Nanobody substitutions against a CBS domain-containing protein

Target, a CBS domain-containing protein: MAQHISEIMTADPITVEPRTTLSEVARLMRDEDFGEVLISDQDQLRGVVTDRDLVVRAMADARDVNSTYAQDVCSSDVVTCAPDAEIDEAVRLMRENAVRRLPVVDGDELVGTVTIGDLALERDPHSALADVSSAEPNR

Starting nanobody, numbered sequentially along its chain: EVQLVESGGGLVQPGRSLTLSCAASGFTFRDYTMGWYRQAPGKQRELVAAIYLTRPIKADSVKGRFTISRDNAKNSIYLQMNSLRPEDTALYYCAAIDMGYTGESYWGQGTQVTVSS

Predicted structure:
């Protein structure tokens, strides 16, 4: 049984640099099936860009997504957890902040990500229905 | 040629419902992010609702009242607008953008929605 986030996190998170275009961000979201992409500069977390940011900011302003950058639309107020955080703490952070994924940050360094699915499997492997909790019923 | 044709606008009383439709042609519909945007006189254009990939995204002001849907077989998107308020009065535009490849965007001519007593 894992006790700390570092034991279950994805240790090489997929990120983009601040001057990545929104077109490239959108392609990454499609190819990886993500609703958000982390922005990292030399392993330091700088922010997050969400699919909402793309449709709210890029489309409404008629911006050229090939010349607008991730840094120009991102949110810098990102909820994170530490690699030595306990599993229950990460669950609490996800619920309190309505997020399904947390960046894992050690000091200023982005070292991984963890998802609600990762946590569900660790807390109750008897519940093969752990995937059901991710499928529960927001539709 | 690319076309986005909105329909379904009109004059309605507060509290009533409308369904907007947008029929698309001239591009590979399933590859585009599709959405509804609106502009009231003297105001900036704003998001109402969009479908990015398979996920609906809505403005906070319309959550619980408006629902967007997409029918790839008919190359159409729809906006079900319930509990309409006078502040929903605007010209509603259908939009399509290929965010993940070309960056090309297309906009319809708009359909007017007027909510008035």
């Amino acid at each position: 049984m894992a006790q700390h986030i570092s034991e279950i996190m994805t240790a090489d998170p997929i990120t983009v640099e601040p001057r990545t275009t929104l077109s490239e961000v959108a392609r990454l979201m499609r190819d990886e099936d993500f609703g958000e992409v982390l922005i990292s500069d030399q392993d330091q977390l700088r922010g997050v860009v969400t699919d909402r940011d793309l449709v709210v900011r890029a489309m409404a302003d008629a911006r050229d997504v090939n010349s607008t950058y991730a840094q120009d639309v991102c949110s810098s107020d990102v909820v994170t957890c530490a690699p030595d955080a306990e599993i229950d703490e990460a669950v609490r952070l996800m619920r309190e902040n309505a997020v399904r994924r947390l960046p894992v940050v050690d000091g200023d360094e982005l070292v991984g990500t963890v998802t609600i699915g990762d946590l569900a499997l660790e807390r109750d492997p008897h519940s093969a229905l752990a995937d059901v909790s991710s499928a529960e019923p927001n539709r | 040629e690319v076309q986005l044709v909105e329909s379904g606008g009109g004059l309605v009383q507060p509290g009533r419902s409308l369904t907007l439709s947008c029929a698309a042609s001239g591009f590979t519909f399933r590859d585009y992010t599709m959405g509804w945007y609106r502009q009231a006189p003297g105001k900036q254009r704003e998001l109402v609702a969009a479908i990015y990939l398979t996920r609906p995204i809505k403005a906070d002001s319309v959550k619980g009242r408006f629902t967007i849907s997409r029918d790839n077989a008919k190359n159409s998107i729809y906006l079900q607008m319930n509990s309409l308020r006078p502040e929903d009065t605007a010209l509603y535009y259908c939009a399509a953008i290929d965010m993940g490849y070309t960056g090309e965007s297309y906009w319809g001519q708009g359909t007017q929605v007027t909510v008035s007593s």

All structures and binding changes here are computed predictions, not laboratory observations.

1. Would the nanobody bind better or worse with phenylalanine in place of Tyr52 and alanine in place of Gly100? Result: Better, by prediction, and this becomes the parent sequence. In CDR2, Phe52 keeps the tyrosine's contacts with target Met29, Asp51, Leu54 and Val55, and adds Ala26. In CDR3, Ala100 retains the backbone hydrogen bond to target Arg27. A ring without a hydroxyl may suit this largely nonpolar patch, but the two substitutions are not separated here.

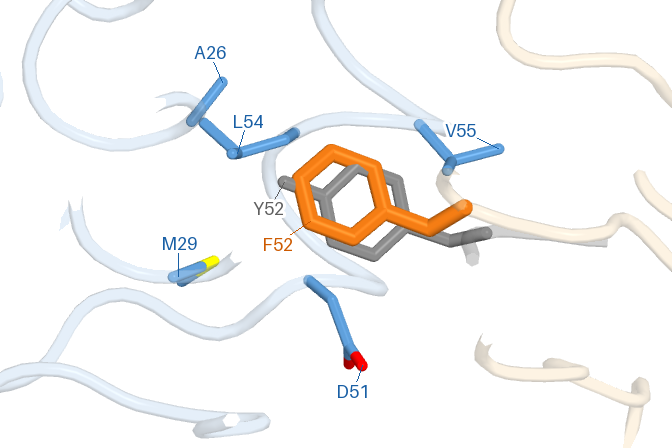
Phenylalanine (orange) in place of Tyr52 (gray), with target Ala26, Met29, Asp51, Leu54 and Val55 in blue. Throughout, dashed lines are the polar contacts of just the one model drawn; the text counts only contacts that most of the models share.

2. Is the variant with serine in place of Phe52 and lysine in place of Arg55 better, worse or tied? Result: Far worse in predicted binding. Serine loses all the ring's packing. The parent's Arg55, also in CDR2, forms salt bridges with target Asp33 and Asp51 and rests against Phe34 and Gly35, whereas lysine only grazes that area despite its matching charge. Either loss could be responsible.

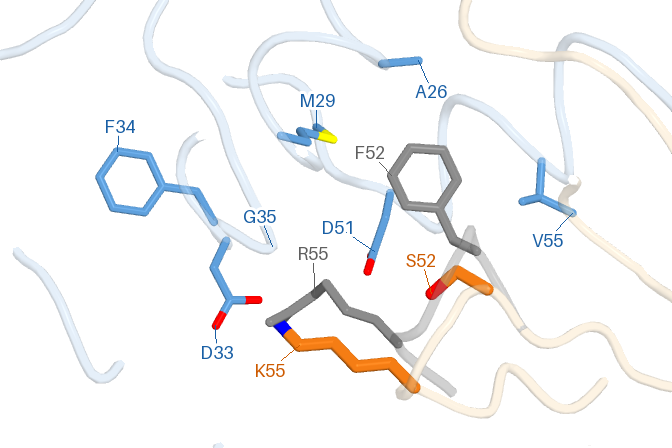
Serine in place of Phe52 and lysine in place of Arg55, with target Met29, Asp33 and Asp51.

3. Does valine in place of Ile97 cost affinity? Result: No, predicted affinity rises, and the substitution is kept. This CDR3 residue gives up target Ala58 but stays against Met59. Binder Ala50 and Met99 now reach that methionine too, and Met99 also meets target Val65. The shorter side chain may let its neighbours settle closer.

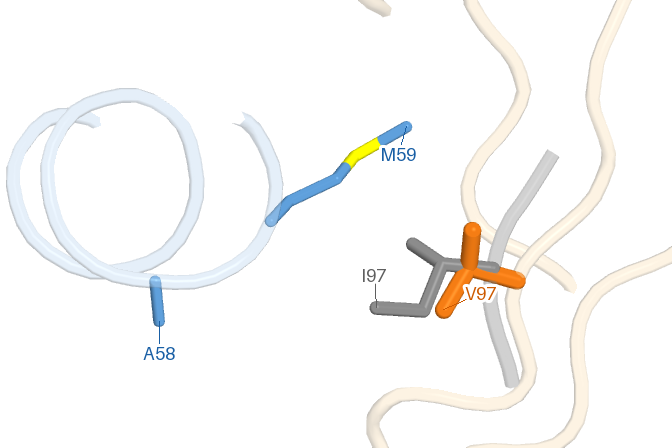
Valine in place of Ile97, beside target Ala58 and Met59.

4. If only improved binders are worth making, does lysine in place of Ala50 qualify? Result: It does not; predicted binding falls sharply. Ala50 in CDR2 lies against target Val55 and Met59, while the variant has no reliably modelled binding position. A long, charged side chain probably cannot fit this small hydrophobic space.

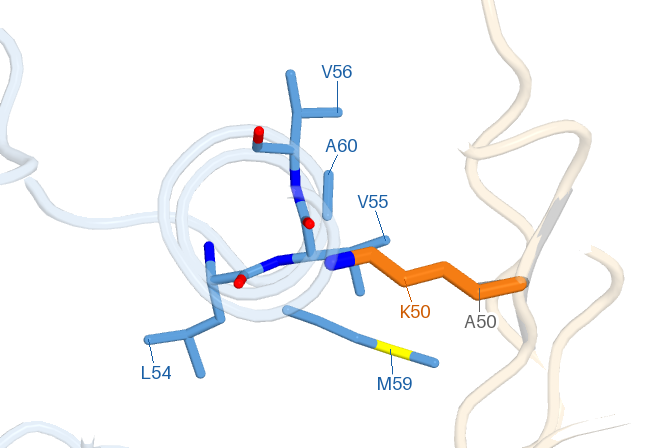
Lysine in place of Ala50, overlaid on the parent's pose, with target Val55, Val56 and Met59.

5. Would the nanobody bind better or worse with glycine in place of Tyr101? Result: Neither; binding is expected to be similar, and the parent sequence stands. The CDR3 tyrosine's packing against target Arg27 and Arg30 disappears, as does its hydrogen bond to Arg30, but the backbone bond to target Asn66 survives. The ring seems dispensable here, its loss perhaps offset by new contacts such as binder Leu47 with target Met59.

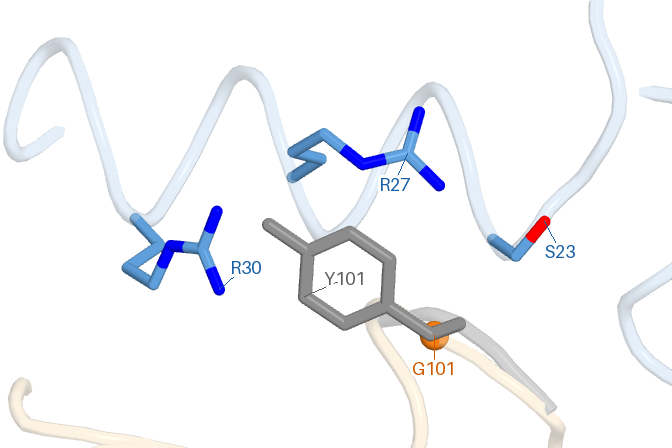
Glycine in place of Tyr101, with target Ser23, Arg27 and Arg30.

6. Better, worse or tie: tyrosine in place of Lys58, with glycine in place of Asp98? Result: Much worse, as modelled. Position 58 in CDR2 loses its backbone hydrogen bond to target Arg52, while position 98 in CDR3 only brushes target Val65 either way. Binder Phe52 and Leu53 lose packing, and the binder's Arg30 approaches the target's like-charged Arg30, although binder Asp31 gains a salt bridge there. This suggests a shifted interface, which either substitution could cause.

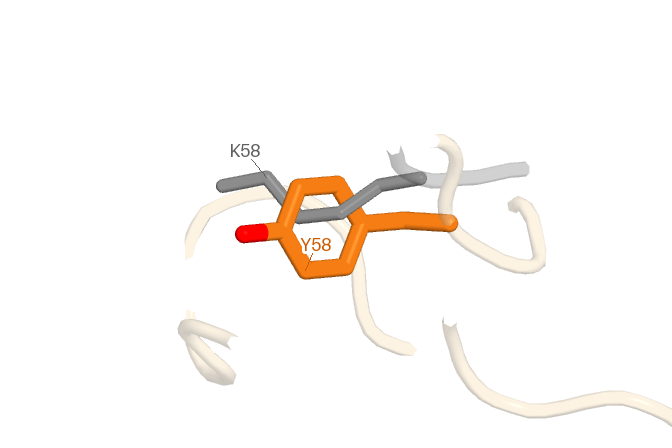
Tyrosine in place of Lys58, with no target residue near enough to draw.

7. Does the nanobody lose affinity with arginine in place of Met99? Result: Yes, a large loss is predicted. Met99 in CDR3 sits among target Leu54, Met59 and Val65, and no dependable complex emerges with arginine. Burying a charge among these nonpolar side chains is the likely penalty.

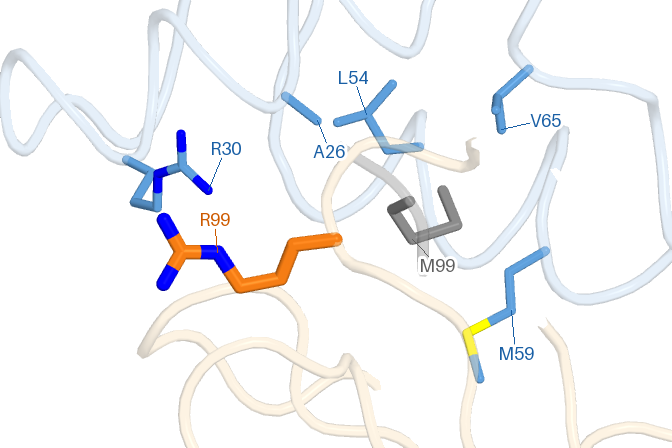
Arginine in place of Met99, overlaid on the parent's pose, with target Leu54, Met59 and Val65.

8. On a budget reserved for stronger binders, does tryptophan in place of both Arg55 and Met99 make the cut? Result: No, computed binding drops steeply. The parent's Arg55 pairs with target Asp51, and its Met99 occupies the hydrophobic patch around target Met59. Tryptophan cannot form the salt bridge and may be too bulky for the patch, but the variant's placement is too uncertain to show either effect.

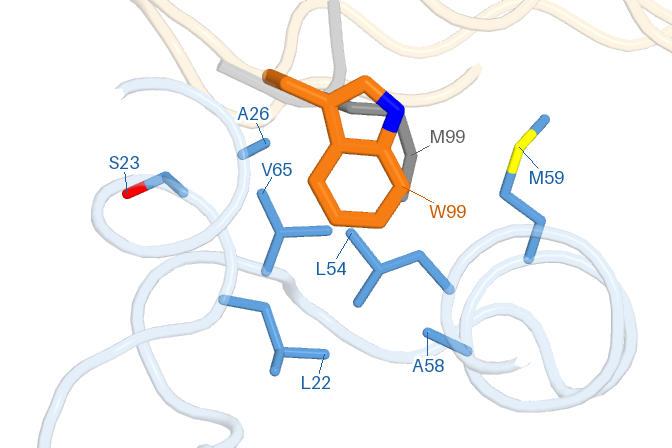
Tryptophan in place of Met99, with target Ala26, Leu54, Met59 and Val65.

9. Would the nanobody bind better or worse with leucine in place of Met99 and phenylalanine in place of Ala100? Result: Far better, by prediction, and both join the parent sequence. Leu99 keeps target Met59 but releases Leu54 and Val65. Phe100 preserves the backbone bond to target Arg27 and adds packing against Ala26, Arg27 and Arg30; a ring can rest on both the flat end and the hydrocarbon stem of an arginine. Binder Leu47 gains target Met59, and binder Phe52 gains target Val55. The new ring is a plausible contributor, though its effect is not isolated from leucine's.

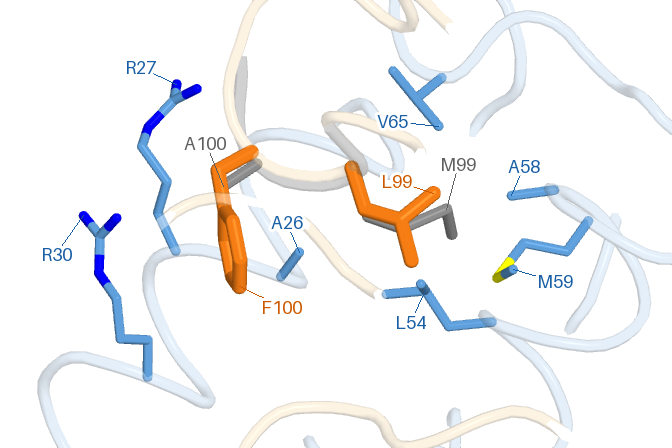
Leucine in place of Met99 and phenylalanine in place of Ala100, with target Ala26, Arg27, Arg30 and Met59.

10. Which label fits tryptophan in place of Gly35: better, worse or tie? Result: Worse, by a wide predicted margin. This CDR1 glycine hardly reaches target Met59, whereas tryptophan presses against Val55 and Met59. However, binder Thr33 and Ala50 lose that methionine, and binder Leu47 loses target Ala60. The large ring apparently displaces the surrounding packing.

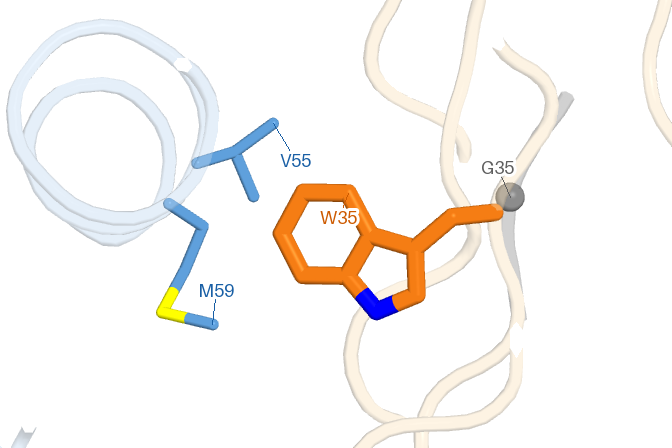
Tryptophan in place of Gly35, beside target Val55 and Met59.

11. Is affinity lost with phenylalanine in place of both Ile57 and Leu99? Result: Yes, predicted affinity declines. Phe57 in CDR2 adds target Asp51 to its contacts with Arg52 and Val55, and Phe99 reaches target Leu54 and Val65 as well as Met59. Binder Val97 loses target Met59, which may indicate crowding, but the contacts do not clearly explain the decline.

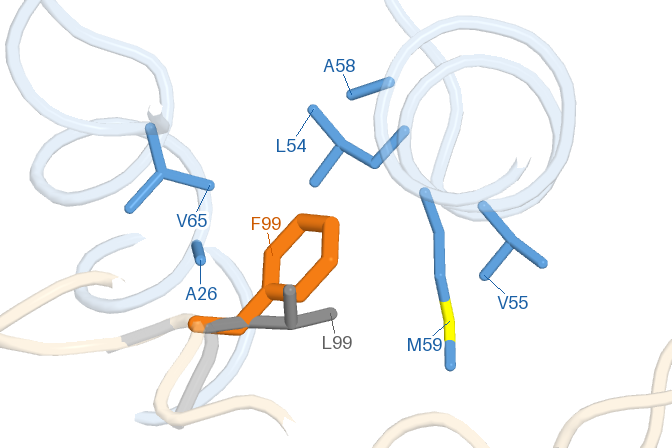
Phenylalanine in place of Leu99, with target Leu54, Met59 and Val65.

12. If only gains count, does phenylalanine in place of Leu99 with threonine in place of Tyr101 qualify? Result: No, modelled binding is much weaker. Phe99 again touches more of the target than leucine does, yet binder Thr33 and Leu47 leave target Met59. Thr101 loses the packing against target Arg27 and the hydrogen bonds to Arg30 and Asn66. Glycine keeps the Asn66 bond in step 5, so that loss may matter, as may the bulk at position 99.

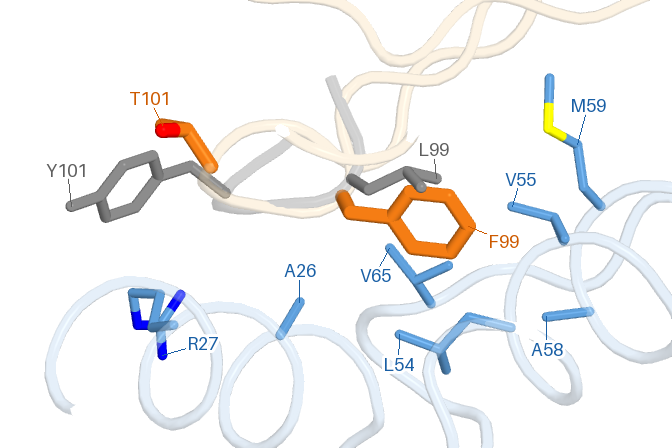
Phenylalanine in place of Leu99 and threonine in place of Tyr101, with target Arg27, Leu54, Met59 and Val65.

13. Would the nanobody bind better or worse with lysine in place of Leu99? Result: Far worse, the prediction says. Leucine rests against target Met59, while the lysine variant cannot be placed with confidence. As with arginine in step 7, this hydrophobic patch appears to reject a positive charge.

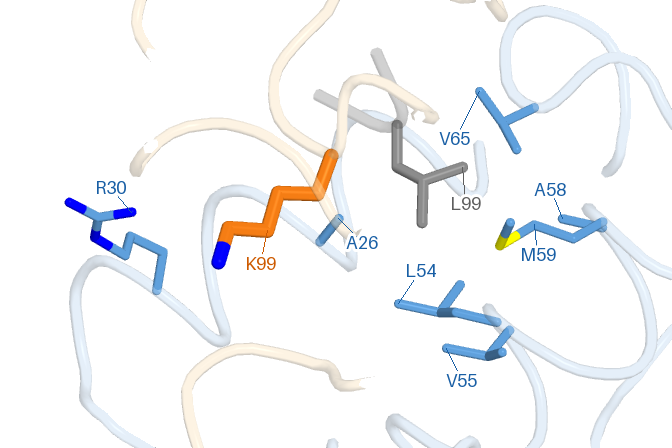
Lysine in place of Leu99, with target Leu54, Val55, Met59 and Val65.

14. Is alanine in place of Leu99 better, worse or a tie? Result: Much worse in computed binding. Alanine loses target Met59 and only skims Leu22, Ser23, Ala26 and Val65. The binder's framework residues Tyr37 and Leu47 also let go of that methionine. Being nonpolar seems insufficient; position 99 probably needs enough volume to fill the space.

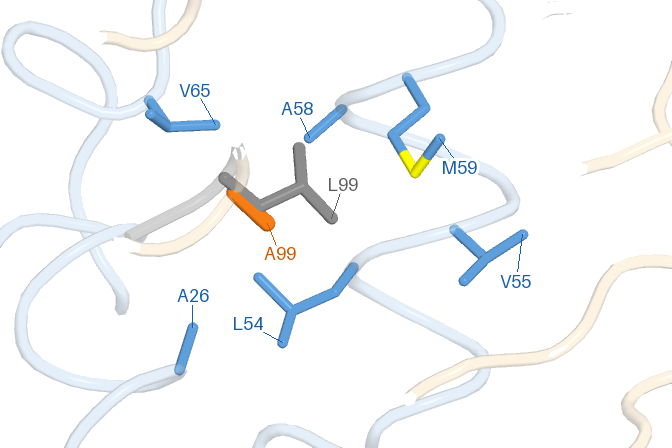
Alanine in place of Leu99, with target Ala26, Met59 and Val65.

15. Does tyrosine in place of Phe52 give up affinity? Result: Yes, predicted affinity is lower. The ring still lies against target Ala26, Met29, Asp51 and Val55, and even gains a hydrogen bond to the Ala26 backbone. That bond may not repay the cost of stripping water from the hydroxyl. This comparison isolates the preference for phenylalanine that step 1 only suggests.

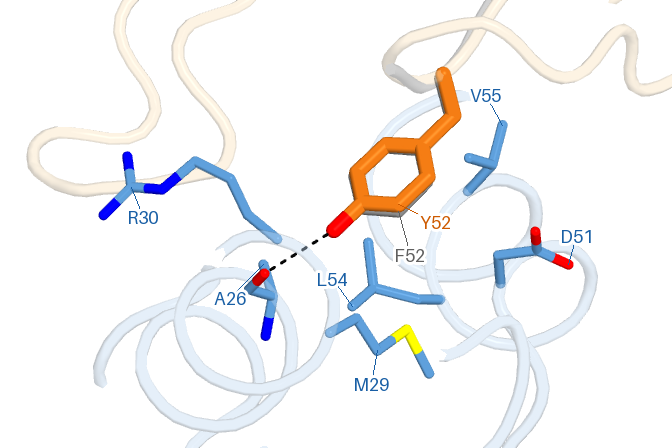
Tyrosine in place of Phe52, with target Ala26, Met29, Asp51 and Val55.

16. With room only for improvements, does aspartate in place of Leu53 plus glutamate in place of Tyr101 qualify? Result: It does not; binding is expected to fall. Asp53 in CDR2 touches target Arg30, as leucine does. Glu101 keeps the backbone bond to target Asn66 but loses Arg27 and Arg30. Neither acid forms a salt bridge with these arginines, so the pair may sacrifice nonpolar surface for little return.

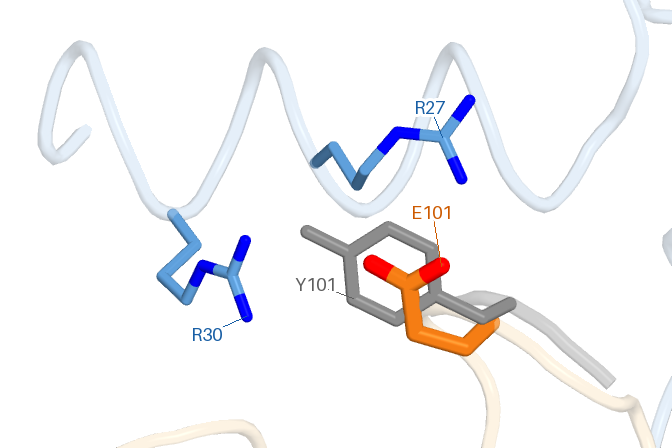
Glutamate in place of Tyr101, with target Arg27 and Arg30.

The best design is the parent sequence from step 9, carrying Phe52, Val97, Leu99 and Phe100. It has a confidently modelled interface and is predicted to bind far better than the start.

Final sequence: EVQLVESGGGLVQPGRSLTLSCAASGFTFRDYTMGWYRQAPGKQRELVAAIFLTRPIKADSVKGRFTISRDNAKNSIYLQMNSLRPEDTALYYCAAVDLFYTGESYWGQGTQVTVSS

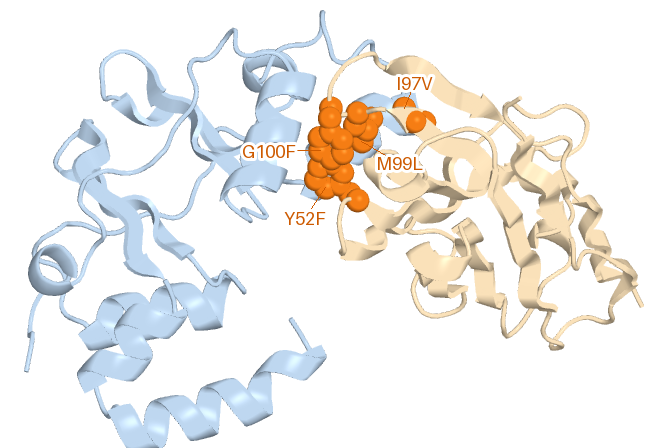
The final complex, with the target pale blue, the binder pale orange and side chains that differ from the start as orange spheres.

The predictions favor a close hydrophobic fit around target Met59, supplied by binder Thr33, Tyr37, Leu47, Ala50, Val97 and Leu99. Size matters here: glycine suits position 35, alanine 50, valine 97, and a medium nonpolar side chain such as leucine 99. They also favor phenylalanine at 52 and, alongside Leu99, at 100, where it covers target Ala26, Arg27 and Arg30. Binder Leu53 and Ile57 add packing, while the Tyr101 ring appears less important.

The favored design also pairs binder Arg55 with target Asp51, and holds target Arg52 through binder Asp60 and the Lys58 backbone. The predictions argue against positive charge at 50 or 99, tryptophan at 35, alanine at 99 and tyrosine at 52. Aromatics at 99 and acids at 53 and 101 also fare poorly, though only in paired substitutions. An added contact is no guarantee of stronger predicted binding, especially when packing around target Met59 is lost in exchange.